The target is the putative methyltransferase YcgJ from Atribacterota.

Target sequence: MHERRFQGDINRLRYPERLERLELNRVVNIATEGTLFHSILDVGTGSGVFAEAFYQYGYEIVGVDANPEFIPLAKKIAPQVQFIEGLAEALPFPDESFDLVFMGLVFHETDNRLKALQEAYRVTRFRLAILEWPYRIQESGPPIAHRVDRDEINRLADQTGFSRIEVFELAHFLLYRLEKK

Starting binder: DLIERVGEAVVALVRRIPAADLDSEFFRRLVLLVHDLLNAPFLAGATPEQKRRFRDQVREAYEEAAAQR

The two are predicted to dock like this:
Amino acid sequence: MHERRFQGDINRLRYPERLERLELNRVVNIATEGTLFHSILDVGTGSGVFAEAFYQYGYEIVGVDANPEFIPLAKKIAPQVQFIEGLAEALPFPDESFDLVFMGLVFHETDNRLKALQEAYRVTRFRLAILEWPYRIQESGPPIAHRVDRDEINRLADQTGFSRIEVFELAHFLLYRLEKK
Amino acid sequence: DLIERVGEAVVALVRRIPAADLDSEFFRRLVLLVHDLLNAPFLAGATPEQKRRFRDQVREAYEEAAAQR
Repeated sequence: MHERRFQGDINRLRYPERLERLELNRVVNIATEGTLFHSILDVGTGSGVFAEAFYQYGYEIVGVDANPEFIPLAKKIAPQVQFIEGLAEALPFPDESFDLVFMGLVFHETDNRLKALQEAYRVTRFRLAILEWPYRIQESGPPIAHRVDRDEINRLADQTGFSRIEVFELAHFLLYRLEKK
Repeated sequence: DLIERVGEAVVALVRRIPAADLDSEFFRRLVLLVHDLLNAPFLAGATPEQKRRFRDQVREAYEEAAAQR
């Protein structure tokens, strides 16, 4: 299960060509569309790329990652953002602590996907946004056996209690937007 | 600063609207306006703190005005 976690050089998470592929501005705008949200949780924050992007748009943002090696790097790169060690399957936050929970390229890496969604549902007030690889064989990114298809996300979201699911196709990824309220 | 003046103008607009007209469609249009303003090139110099204050002020003004229903 842990073998699906990112194991490469963590500094590569911020290389310019990788950042361009993420479409940070577009992802932030879609994730927060239709809202005047205040607070956001970035689950699987890694080097803090999305957390920094949300911060620059004026959100109150906290990053959480299970890998303790990312926390010092993220703090150096995004010193205005709070970063905490924690598991997606056991988020160290009270119920409904955040308006939006965001999972950027982390959901496929979680050991228990249902539990991760249950925790995201518990801590969000309104919305969960999940950025993931498309379910197909590609030369880059995780092997297809580690990827998550739309039917799996839809089924787990329904099982968890999210009431509405929208999918946005980006240049390289899919962005799922799941409503709690 | 320009973002602060724009934010004050939007807040003033929201406060002048009768509570009966602050429905879900008005809120949807207000959100689009705020997102468009915060992404506008003429506000590109705004700090994250200024953007947060802008968004929070507008949300709070709407919630206060809508609570008069």

Every structure and binding outcome here is predicted by computer, not measured.

## Val31 and His35

In the binder's second helix, Val31 packs on target Gly34, Thr35 and Leu36, and His35 hydrogen-bonds to the target's Thr35 backbone. How does Val31Asn+His35Leu change predicted binding?

It erodes it severely, leaving no reliable pose. Polar asparagine may suit that snug contact poorly, but either change could be responsible.

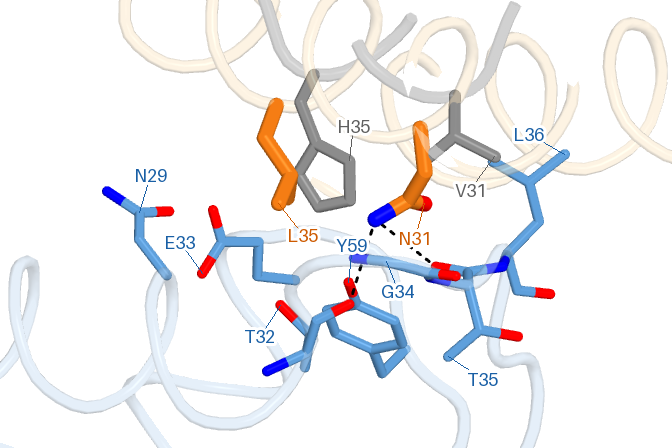
Val31Asn+His35Leu near target Gly34, Thr35 and Leu36, with old side chains gray, new ones orange and target residues blue. Each close-up shows one of several predicted models, with close polar atoms joined by dashes; only those that persist from model to model count as bonds in the text.

## Glu49 and Arg52

In the third helix, Glu49 hydrogen-bonds to target Tyr55, and Arg52 rests on target His38 and Gly58. Can you tell me whether Glu49Lys+Arg52Gln loses or gains predicted affinity?

It loses a great deal, and the model cannot place it confidently. Reversing one charge and removing another may upset both contacts.

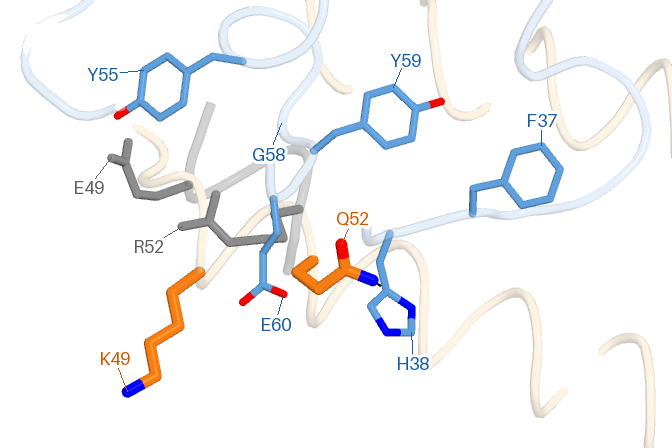
Glu49Lys+Arg52Gln near target His38, Tyr55 and Gly58.

## His35 and Pro48

His35 bonds to the target's backbone, while Pro48, early in the third helix, packs on target Tyr55 and Gln56. If we introduced His35Leu+Pro48Gly, should we expect improvement?

No, expect a steep decline, with no dependable pose. Glycine gives up proline's rigidity and packing surface, though leucine may share the blame.

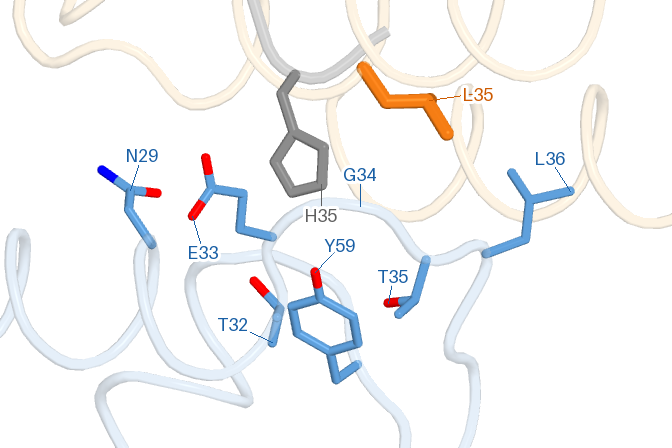
His35Leu near target Thr32, Gly34 and Thr35.

## Across two helices

Val31, His35 and Arg52 all meet the target, and Arg55 packs on its Leu36 and Tyr59 while bonding to its Tyr57 and Gly58 backbone. Would Val31Leu+His35Asn+Arg52Glu+Arg55Ala be worth keeping?

No, predicted binding collapses and no convincing pose remains. Alanine cannot reproduce arginine's hydrogen bonds, but the changes cannot be judged separately.

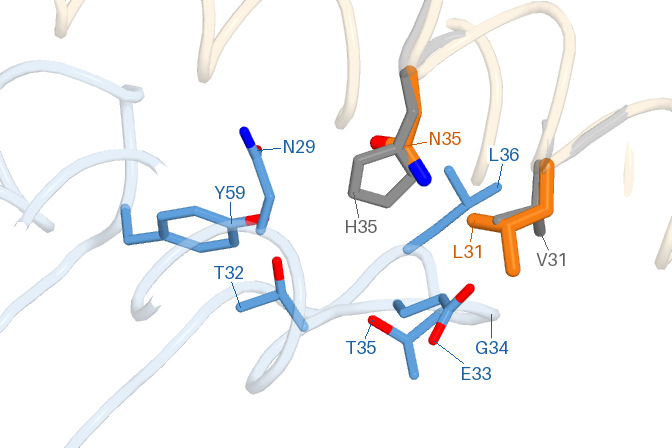
Val31Leu+His35Asn laid onto the earlier pose, near target Gly34, Thr35 and Leu36.

## Val31

Val31 faces the target loop of Gly34, Thr35 and Leu36. What does Val31Ala do to predicted binding?

It boosts it greatly, and this mutant becomes the incumbent. Alanine keeps the same neighbors, and binder His35 now packs on target Asn29. The smaller side chain probably lets the helix settle more comfortably against the loop.

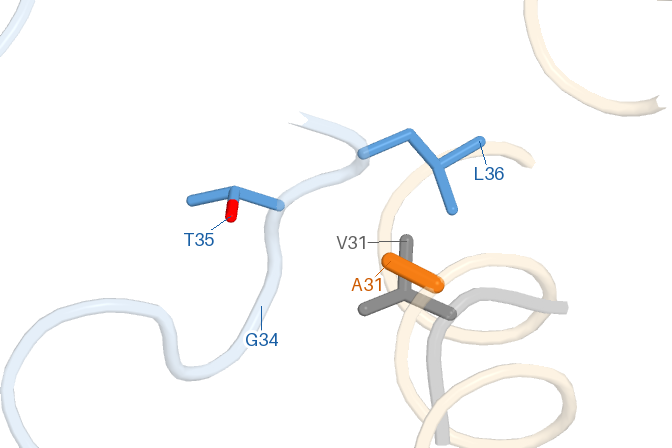
Val31Ala beside target Gly34, Thr35 and Leu36.

## Gly45

Gly45 lies in a binder loop without lasting target contact. Does Gly45Asp lose or gain predicted affinity against the incumbent?

Neither, to any real extent, so the incumbent stays. Aspartate also finds no steady partner, which probably explains the indifference.

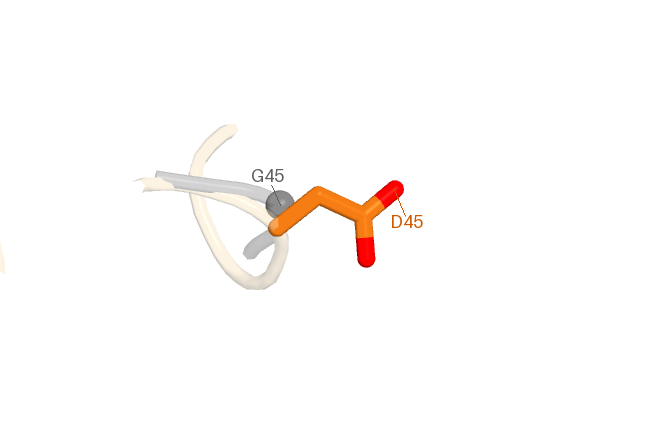
Gly45Asp, with no target residue near enough to draw.

## Along the third helix

Lys51 bonds to the target's Gln56 backbone and packs on its Tyr57. In the incumbent, Arg52 forms a salt bridge with target Glu60, Asp56 hydrogen-bonds to target His38, and Val58 grazes target Leu36. Should we expect Lys51Ser+Arg52Trp+Asp56Ser+Val58Leu to help?

No, expect a large decline, without a trustworthy pose. Short serines and an uncharged tryptophan probably dismantle this polar network.

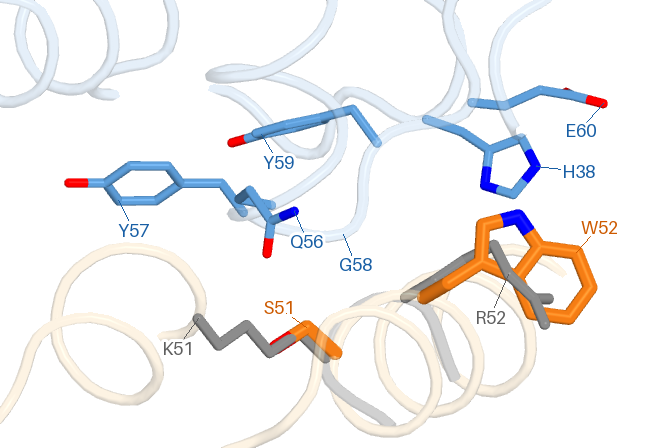
Lys51Ser+Arg52Trp near target Gln56, Tyr57 and Glu60.

## Phe27 and Arg52

Phe27, in the second helix, packs on target Leu36, and Arg52 pairs with target Glu60. If Phe27Leu+Arg52Ile were adopted, would it be worth keeping?

No, predicted binding declines. Leu27 still meets target Leu36, as does binder Leu30, while Arg55 loses that contact and bonds to target Tyr59. Ile52 packs on target Tyr55, Gly58, Tyr59 and Glu60, but the salt bridge is gone and binder Asp56 sits near Glu60. Repulsion between these acids may contribute.

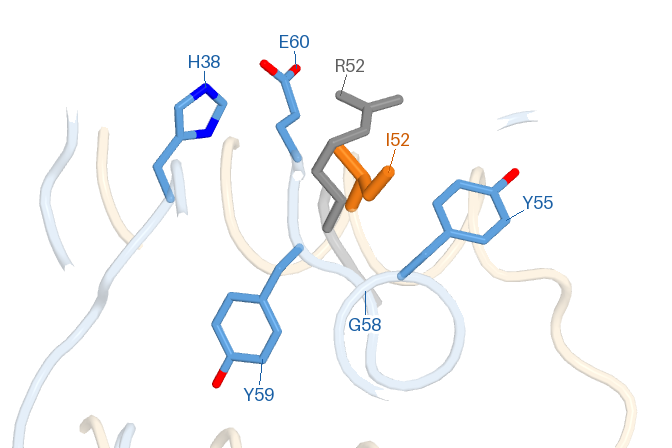
Arg52Ile near target Tyr55, Gly58, Tyr59 and Glu60.

## The polar contacts

Binder His35 touches target Asn29, while binder Glu49, Arg52 and Asp56 engage target Tyr55, Glu60 and His38, respectively. How does His35Ser+Glu49Ile+Arg52Ser+Asp56Gln alter predicted binding?

It erodes it. Ile49 loses steady contact, Ser52 keeps only target Gly58, and Ser35 and Gln56 merely brush their partners. A new salt bridge from binder Arg59 to target Asp99 apparently cannot compensate.

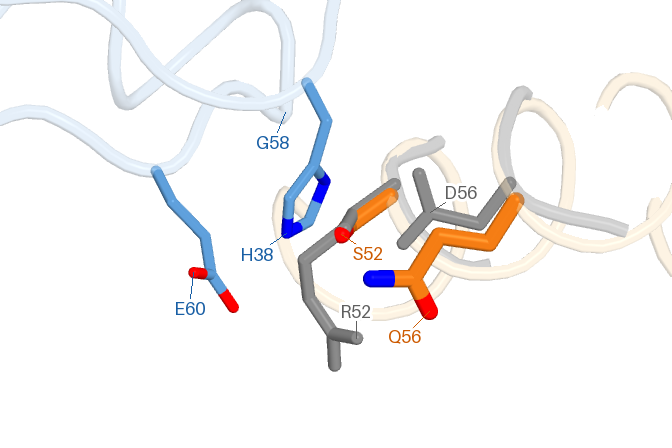
Arg52Ser+Asp56Gln near target His38, Gly58 and Glu60.

## Asn39 and Asp56

Asn39, late in the second helix, skims target Asn29 and Tyr57, and Asp56 bonds to target His38. Would you say Asn39Gly+Asp56Asn loses or gains predicted affinity?

It loses heavily. Gly39 makes no steady contact, yet Asn56 keeps the His38 bond and binder Arg59 gains a salt bridge to target Asp99. The contacts hardly explain such a drop; glycine may loosen the helix, or the lost charge may matter.

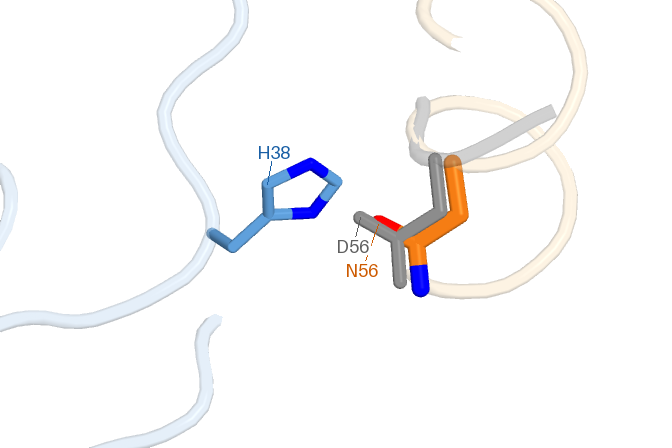
Asp56Asn beside target His38.

## Positions 30 to 32 and Arg55

Leu30 and Leu32 graze target Leu36 and Glu33, respectively, and Ala31 fits against that loop. Arg55 packs on target Leu36 and Tyr59 and bonds to the Tyr57 backbone. With Leu30Ile+Ala31Val+Leu32Tyr+Arg55Gln, should we expect a better binder?

No, expect a decline. Ile30 loses contact, Tyr32 still only grazes, and Gln55 keeps the backbone bond without the packing. Elsewhere, binder His35 shifts from target Asn29 to Thr32, and Phe27 and Asn39 pick up target Thr35 and Tyr57. Restoring valine, already less favored than alanine, probably contributes, as may the lost packing.

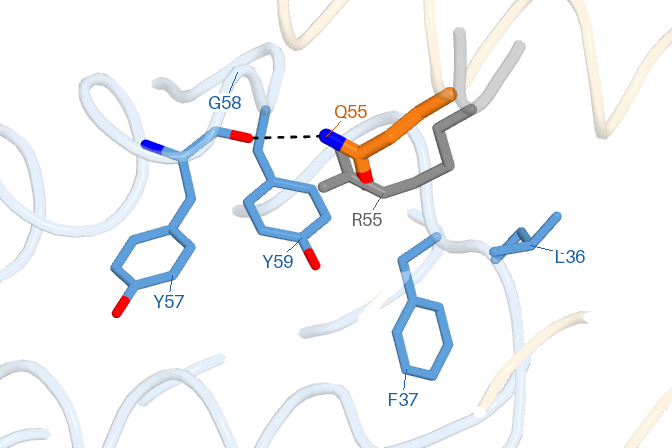
Arg55Gln near target Leu36, Tyr57 and Tyr59.

## Arg55

Arg55 spans target Leu36, Tyr59 and the Tyr57 backbone. Would Arg55Asn be worth adopting?

No, predicted binding falls sharply, and the pose becomes uncertain. This change stands alone, so position 55 clearly matters in the model. Asparagine is probably too short to combine packing with backbone bonding.

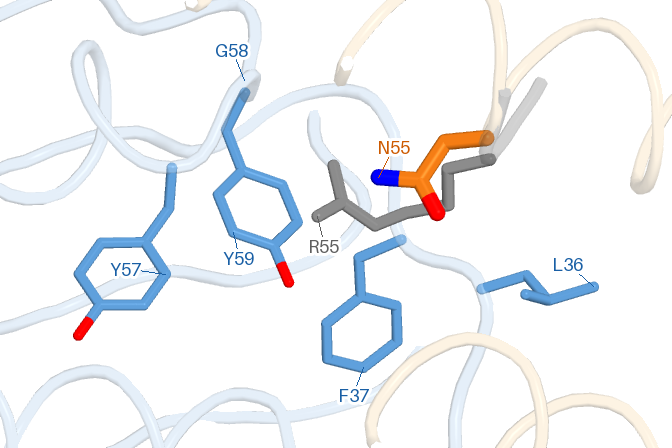
Arg55Asn near target Leu36, Tyr57 and Tyr59.

## Arg52 and Arg55

Arg52 pairs with target Glu60, and Arg55 lies against target Leu36 and Tyr59. What does Arg52Lys+Arg55His do to predicted binding?

It erodes it badly, with no settled pose. Lysine preserves the charge but not arginine's flat, bond-rich tip, and histidine lacks its reach. The change at 55 might suffice to explain the loss.

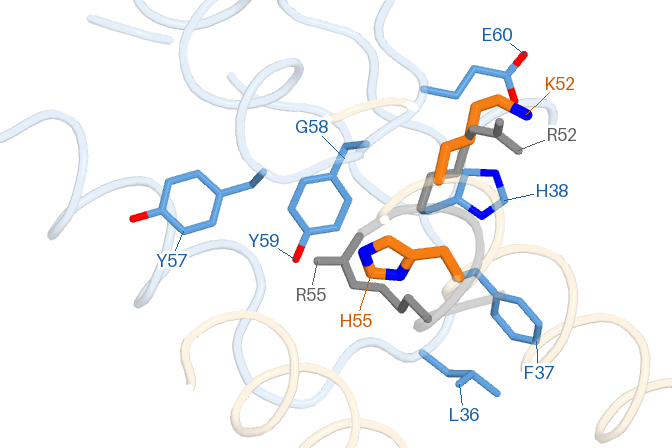
Arg52Lys+Arg55His near target Leu36, Tyr59 and Glu60.

## Positions 12, 26, 27 and 39

Ala12, in the first helix, and Phe26, in the second, make no steady target contact. Phe27 packs on target Leu36, and Asn39 skims target Asn29 and Tyr57. Does Ala12Glu+Phe26Tyr+Phe27Tyr+Asn39Gln lose or gain predicted affinity?

It gains, and all four changes enter the incumbent. Tyr27 packs on target Thr35 and Leu36 and hydrogen-bonds to the Leu36 backbone. The longer Gln39 bonds to target Asn29 and packs on Tyr57. Glu12 and Tyr26 stay clear, so the added hydroxyl at 27 and reach at 39 are plausible causes, though neither is isolated.

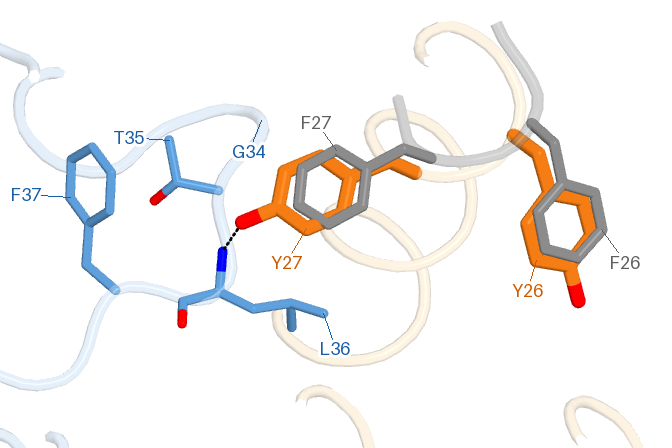
Phe26Tyr+Phe27Tyr near target Thr35 and Leu36.

## Ile17 and His35

Ile17 sits in a binder loop without steady target contact. His35 now packs on target Thr32 and bonds to the Thr32 and Thr35 backbone. If we introduced Ile17Thr+His35Ala, should we expect improvement?

Yes, improvement is expected, and both changes join the incumbent. Neither new residue touches the target steadily, so contacts do not explain the gain. Alanine may stabilize the helix, but Thr17 could also contribute. Histidine's bonds appear dispensable, so their loss alone is unlikely to explain the earlier declines.

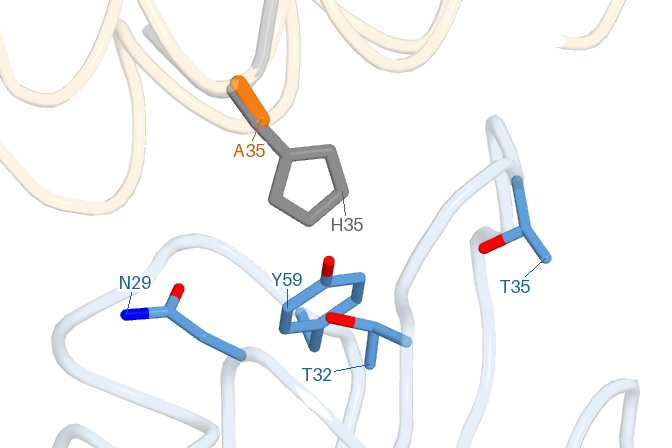
His35Ala near target Asn29, Thr32 and Thr35.

## Leu32 and Pro48

Leu32 brushes target Glu33 and Gly34, and Pro48 packs on target Tyr55 and Gln56. Would Leu32Met+Pro48Met be worth keeping?

No, predicted binding drops steeply, with no reliable placement. Proline's compact, rigid ring may suit this spot better than methionine or glycine, though neither was tried alone.

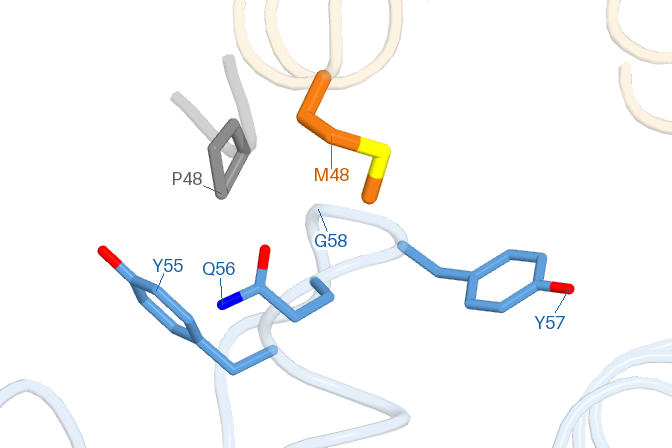
Pro48Met near target Tyr55 and Gln56.

## What this target wants

The best design carries Ala12Glu+Ile17Thr+Phe26Tyr+Phe27Tyr+Val31Ala+His35Ala+Asn39Gln. It is predicted to bind far better than the start, with a confidently modelled interface.

Final binder: DLIERVGEAVVELVRRTPAADLDSEYYRRLALLVADLLQAPFLAGATPEQKRRFRDQVREAYEEAAAQR

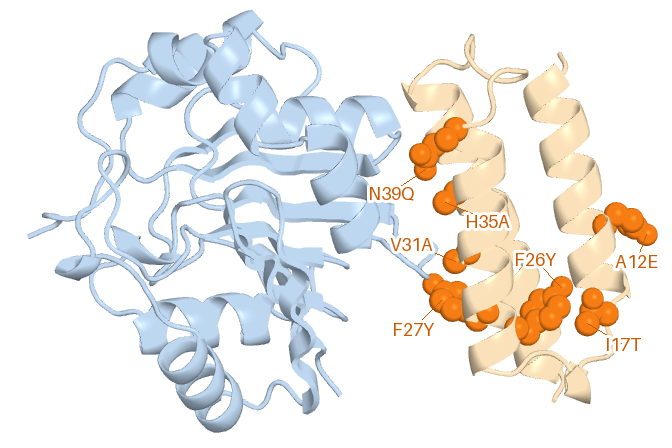
The final complex, with the target pale blue, the binder pale orange and changed side chains as orange spheres.

The predictions favor surrounding target Leu36 with binder Tyr27, Leu30, Ala31, Val34, Arg55 and Arg59. Small alanine at 31 is the best-supported improvement. Tyrosine at 27 and glutamine at 39, both long enough to pack and hydrogen-bond, are favored in combination, and alanine serves at 35.

On the third helix, they favor Pro48 against target Tyr55 and Gln56, and long, basic side chains at 51, 55 and 59 that reach the target's backbone. Arg52 pairs with target Glu60, and Asp56 with target His38. They argue against bulk at 31 and shortening Arg55. Replacing Pro48, Arg52 or Asp56 also looks risky, although those positions were only changed alongside others.